Q: A tryptophan near the C-terminus marks this site on 5-formyltetrahydrofolate cyclo-ligase from Burkholderiales. The target is: MAMNNPPRSRADWRRHLLEARKAWVATPPAQQAQAALHERVMSILAELEPDCLGLYWPMQGEFNPMDVAAAAQATLACRLALPCAQKSPPQMHFRLWNGQPPASKDEHGIPCPDGAPVLPDVVLVPCVGFTPEGWRLGYGGGYFDRFMAAHPEVTALGVAWESGRMTQAELQPEPHDIPLMAVLTESNTWGG

The starting minibinder, 86 residues long, is: MTQKERDALIERNAFVIAIVFIHRLGKARSKLGETQDLLARGEGASPADHRATIRELLELIVELEGEVAESRATLEEQRAINAARA

Modelled complex:
Amino acid sequence: MAMNNPPRSRADWRRHLLEARKAWVATPPAQQAQAALHERVMSILAELEPDCLGLYWPMQGEFNPMDVAAAAQATLACRLALPCAQKSPPQMHFRLWNGQPPASKDEHGIPCPDGAPVLPDVVLVPCVGFTPEGWRLGYGGGYFDRFMAAHPEVTALGVAWESGRMTQAELQPEPHDIPLMAVLTESNTWGG
Amino acid sequence: MTQKERDALIERNAFVIAIVFIHRLGKARSKLGETQDLLARGEGASPADHRATIRELLELIVELEGEVAESRATLEEQRAINAARA
């Protein structure tokens, strides 16, 4: 186990998990997982009753929250927002979003709307990996971590695939990391 | 919250219960502050309407604080269950 091999770095874990996710996402079990996680996310959103739901533009292999956005708009009467990242200083801010594919992109080339600035009260936080205690492995830029640190009043709900579950020894949380209170997968709720 | 609503939430994972009540408490506190600011500036609804809203929010906040406190003990138990699953 880890005692016999050097520990994998966070960058190596990201690469490993992203490659595994890319291979898995096209399979029939992944399609069932997408539907299951959608239902679980919608269930908790109905309880949270967000005024403004912050989502994310899905990257390859992530849970795709676009149907959640449409359903939340239609059934929960909440506003929608997407993040826009800047490089200097490295910060992420949300802008109001009408639910249509954005015509603009942020400084990382990710579609983001040009609507008014907004602070969502509930944010879906995508995880490349996570631990049962709620520690999150993201993409490495620290954008969500800085956002959550700056806005402790925002309710952050992690979304992940169960295949992204790591041990705490594998993830090696750092002292400044903030664990998510809840991480939803297609089959479980984990948290710290 | 009614007993039936509470029972449905308790049957779900303790982290769901905790995050929902913490979120609702935060929203109520934010609305309280906004209403207090409007009353102080003489804006929006009448002063009597603002004071009635403030009273209702204070009662709600007391209720939600109780729910959050109760969910903390349940949350510790769920953390132990999740650790055993991992």

How do they meet?

A: All structures and outcomes here are computed predictions, not experimental measurements. Binder helix 1 lays F15 against that tryptophan, target W190, and V16, I19, V20 and I22 across target I44, E47, L48, T155 and M181. Binder H23 and K27 add polar contacts, while helix 2 reaches the target's tail.

Q: What do binder mutations R79D and N82H do?

A: They are predicted to impair binding severely. Helix 2 loses its hydrogen bond to the target's G192 backbone and its packing against W190. Aspartate may be unwelcome near the target's terminal carboxylate, though neither mutation is isolated.

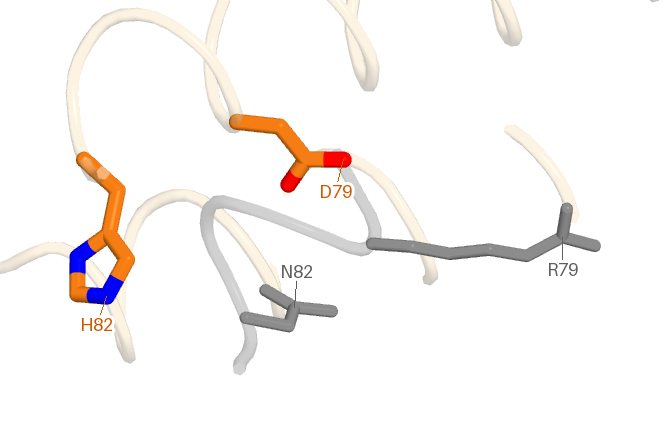
R79D and N82H, old side chains gray and new orange, with no target residue (otherwise blue) close enough to draw. Dashes in these pictures mark polar contacts in a single prediction; the description keeps to bonds found in a majority of the models.

Q: And R12L with P47G?

A: This variant is predicted to bind more weakly. Leucine cannot keep arginine's hydrogen bond to target S43. Binder position 47 makes no lasting target contact, but glycine could loosen helix 2.

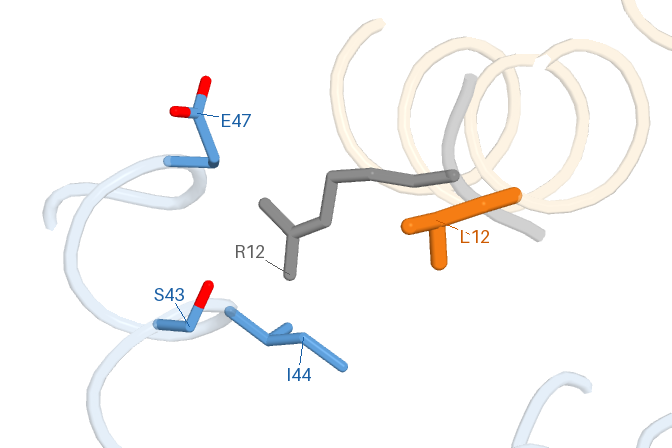
R12L beside target S43, I44 and E47.

Q: What about R12L alone?

A: Predicted binding is essentially unchanged. The bond to target S43 again disappears, so it seems dispensable, which points to P47G, alone or in combination, for the previous loss.

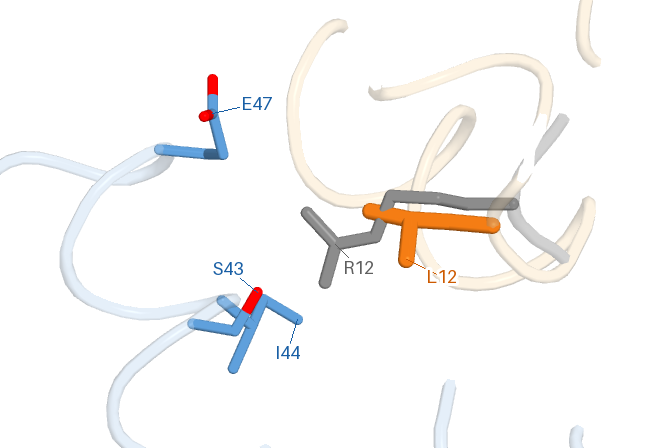
R12L with target S43, I44 and E47.

Q: How do F15E and R79H fare?

A: They are expected to hurt. Phenylalanine lies along target W190, G191 and G192, whereas glutamate only grazes the tail, and histidine drops the bond to G192. Either loss could matter.

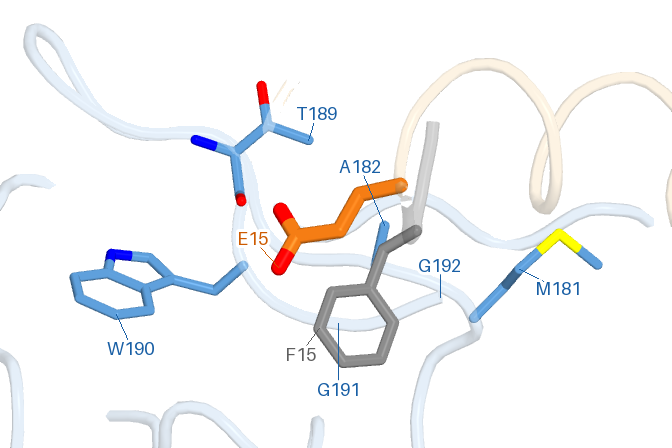
F15E near target M181, A182 and T189 through G192.

Q: Suppose R12L comes with D37R?

A: The prediction stays about level. The bond to target S43 goes, and binder position 37 on helix 1 has no steady partner with either charge.

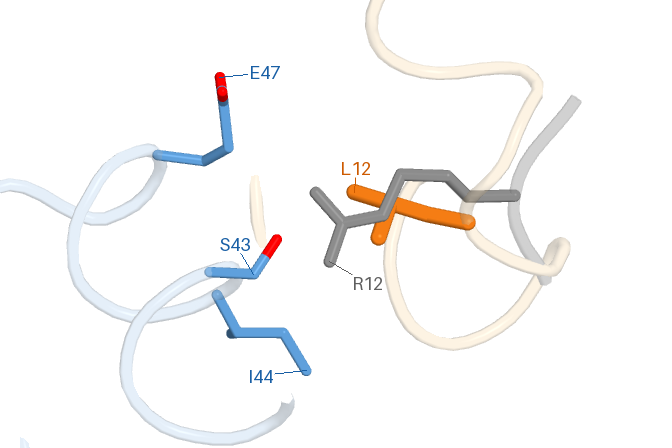
R12L next to target S43, I44 and E47.

Q: What follows from F15M and V20R?

A: A predicted loss. Methionine touches target T189 and G191 but leaves W190. Arginine trades valine's packing against target E47 and L48 for a salt bridge to E47. The binder shifts, and its K27 loses the target's E49 backbone, so the new charge pair may not repay the disruption.

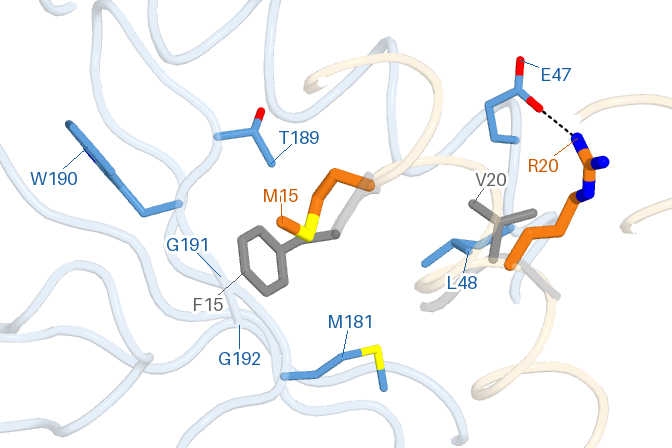
F15M and V20R with target E47, L48, M181 and T189 through G192.

Q: What does I19W do?

A: It is predicted to weaken binding. Tryptophan keeps target T155 and M181 and adds I44, L48, L157 and A182, but binder I22 leaves target M181 and binder H23 leaves target D121. The bulky ring may crowd out its neighbors.

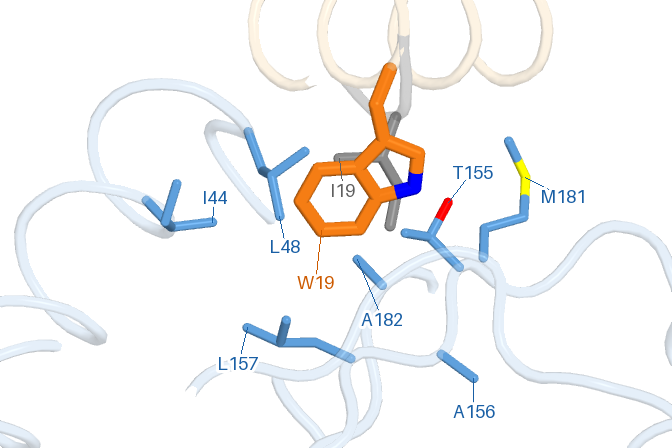
I19W among target I44, L48, T155, L157, M181 and A182.

Q: And L9R with R79P?

A: Weaker binding is predicted. Leucine's packing against target E47 and the bond to target G192 both vanish, and the binder moves. Proline may also distort helix 2.

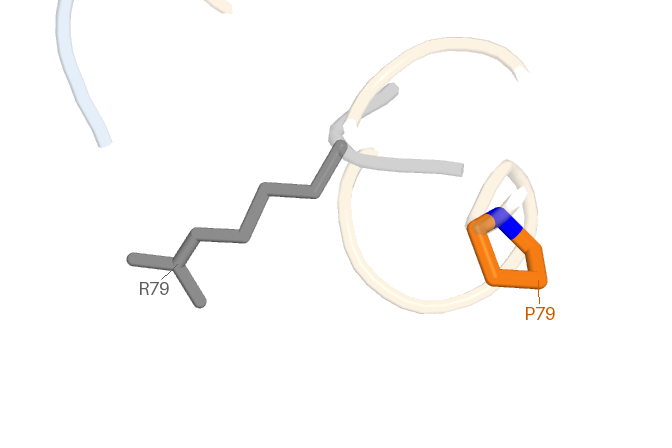
R79P, with no target residue close enough to draw.

Q: What happens with R12Q?

A: Little change is expected. Glutamine gives up target S43 to touch and hydrogen-bond with target N188, perhaps an even exchange.

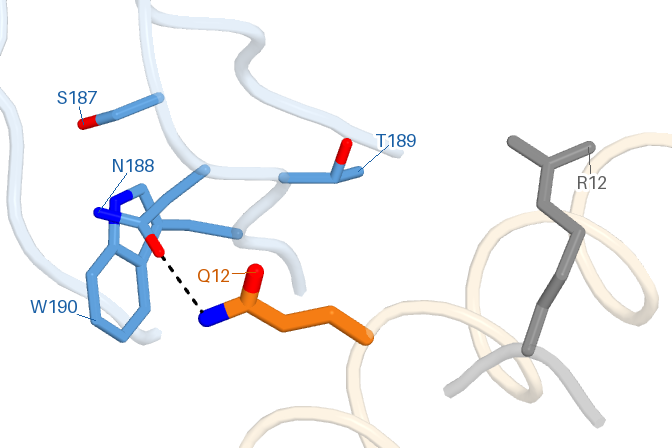
R12Q beside target S187 through W190.

Q: How about H23Y and A86E?

A: Predicted binding holds steady. Tyrosine gives up histidine's hydrogen bonds to target T155 and the L48 backbone, but still packs against both residues, adds V122 and bonds to D121, plausibly compensating. Binder position 86 leaves target P132, and binder K27 loses its backbone bond.

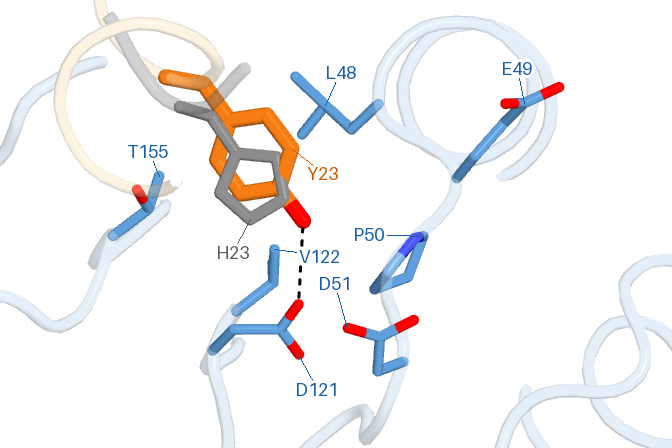
H23Y among target L48 through D51, D121, V122 and T155.

Q: And F15P with N82D?

A: Neither gain nor loss is predicted. Aspartate loses target W190, but proline nestles against target A182, T189, W190 and G191. Position 15 may therefore need nonpolar contact more than an aromatic ring.

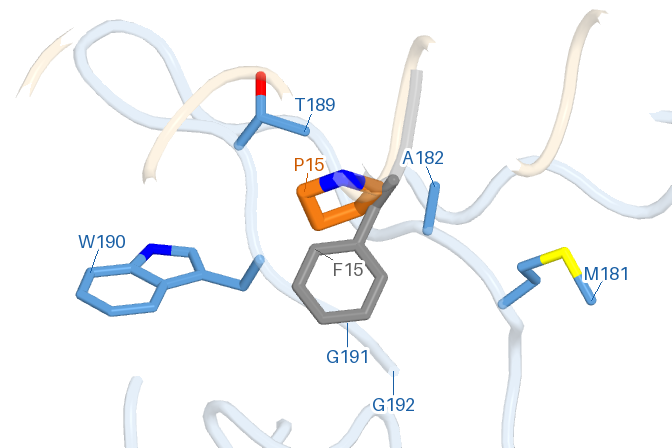
F15P with target M181, A182 and T189 through G192.

Q: What do H23I and N82M give?

A: A large predicted loss. The binder can no longer be placed reliably, so new contacts cannot be read. Isoleucine lacks the hydrogen bonding that histidine and tyrosine offer, a possible cause, though N82M also replaces a contact with target W190.

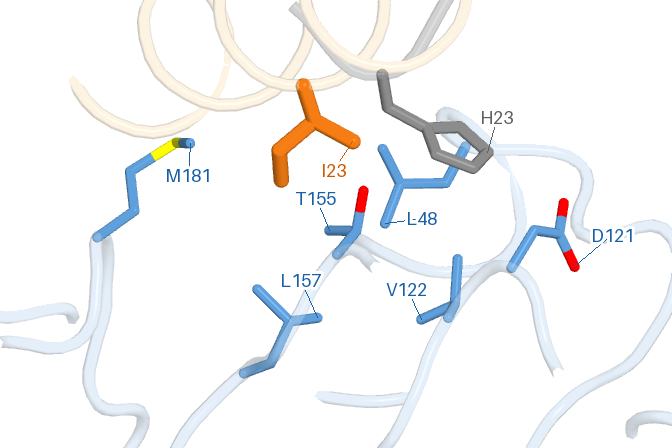
H23I with target L48, D121, V122, T155, L157 and M181.

Q: What about A86F?

A: It makes no clear difference to predicted binding. The binder's terminal residue leaves target P132, while binder F15 gains target A182 and binder R12 nears the like-charged target R40.

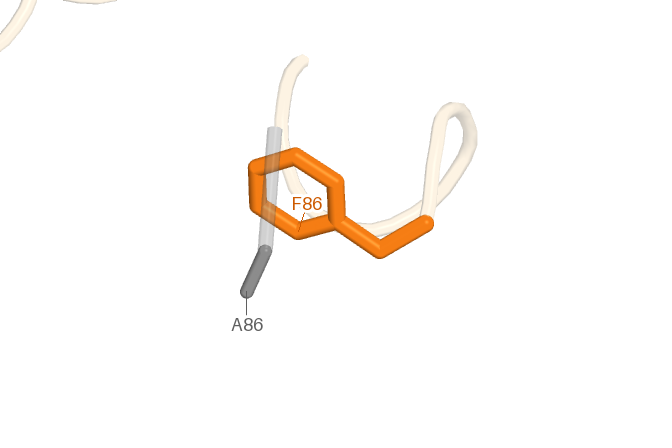
A86F, with no target residue close enough to draw.

Q: And N13H?

A: It is predicted to improve binding, and this variant replaces the start as the current lead. Asparagine touches target T189 and bonds to its backbone, whereas histidine has no lasting partner. The binder resettles, bringing its F15 onto target A182, I19 onto target I44 and K27 onto target D121. Releasing T189 may permit that fit, but histidine's own contacts do not explain the gain.

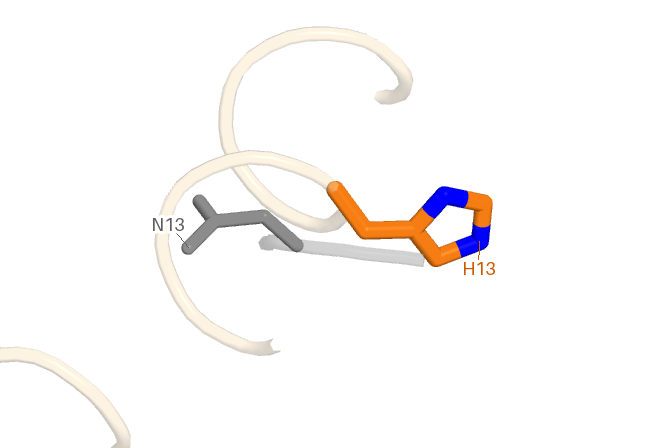
N13H, with no target residue close enough to draw.

Q: What do R12Y and I19M do to the current lead?

A: The variant is predicted to bind more tightly, so both are kept. Tyrosine rests on target T189 and removes a positive charge near target R40. Methionine retains target I44 and M181 and adds L48, perhaps because it flexes where tryptophan cannot. Binder V16 gains target E47, while binder F15 leaves target W190. Neither mutation can be credited alone.

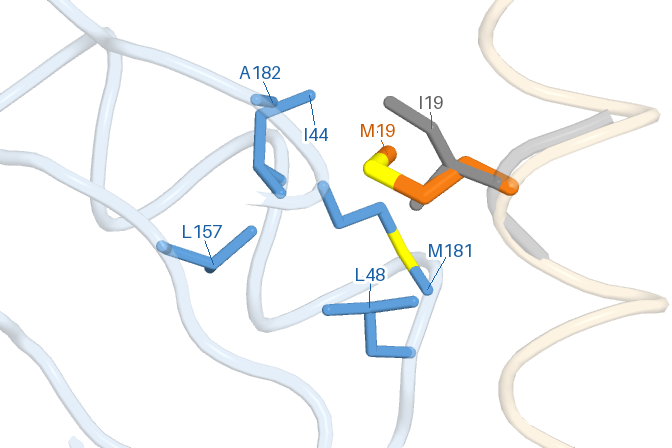
I19M among target I44, L48, L157, M181 and A182.

Q: Which design is best overall?

A: The one carrying R12Y, N13H and I19M, with a confidently modelled interface and a large predicted gain over the start: MTQKERDALIEYHAFVIAMVFIHRLGKARSKLGETQDLLARGEGASPADHRATIRELLELIVELEGEVAESRATLEEQRAINAARA

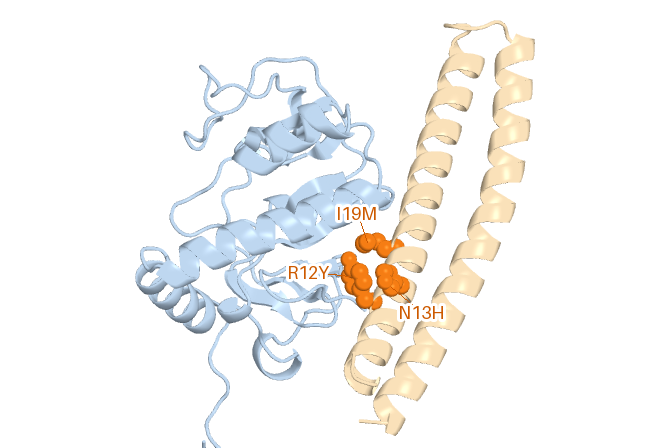
The final complex, target pale blue and binder pale orange, with mutated side chains as orange spheres.

Q: What does this target want from a binder?

A: The predictions favor a nonpolar face on helix 1: F15 against target A182, T189 and G191, V16 and V20 against target E47, and M19 and I22 over the patch of target I44, L48 and M181. Beside it, binder position 23 suits a ring that can hydrogen-bond, and K27 pairs with target D51 and D121. Binder R79 holds the target's tail through the G191 backbone. Histidine is favored at binder position 13, while position 12 tolerates several side chains, with tyrosine favored alongside M19.

The predictions disfavor tryptophan at binder position 19. They also caution against F15E, V20R, H23I, P47G and replacing R79, though that evidence comes only from paired mutations.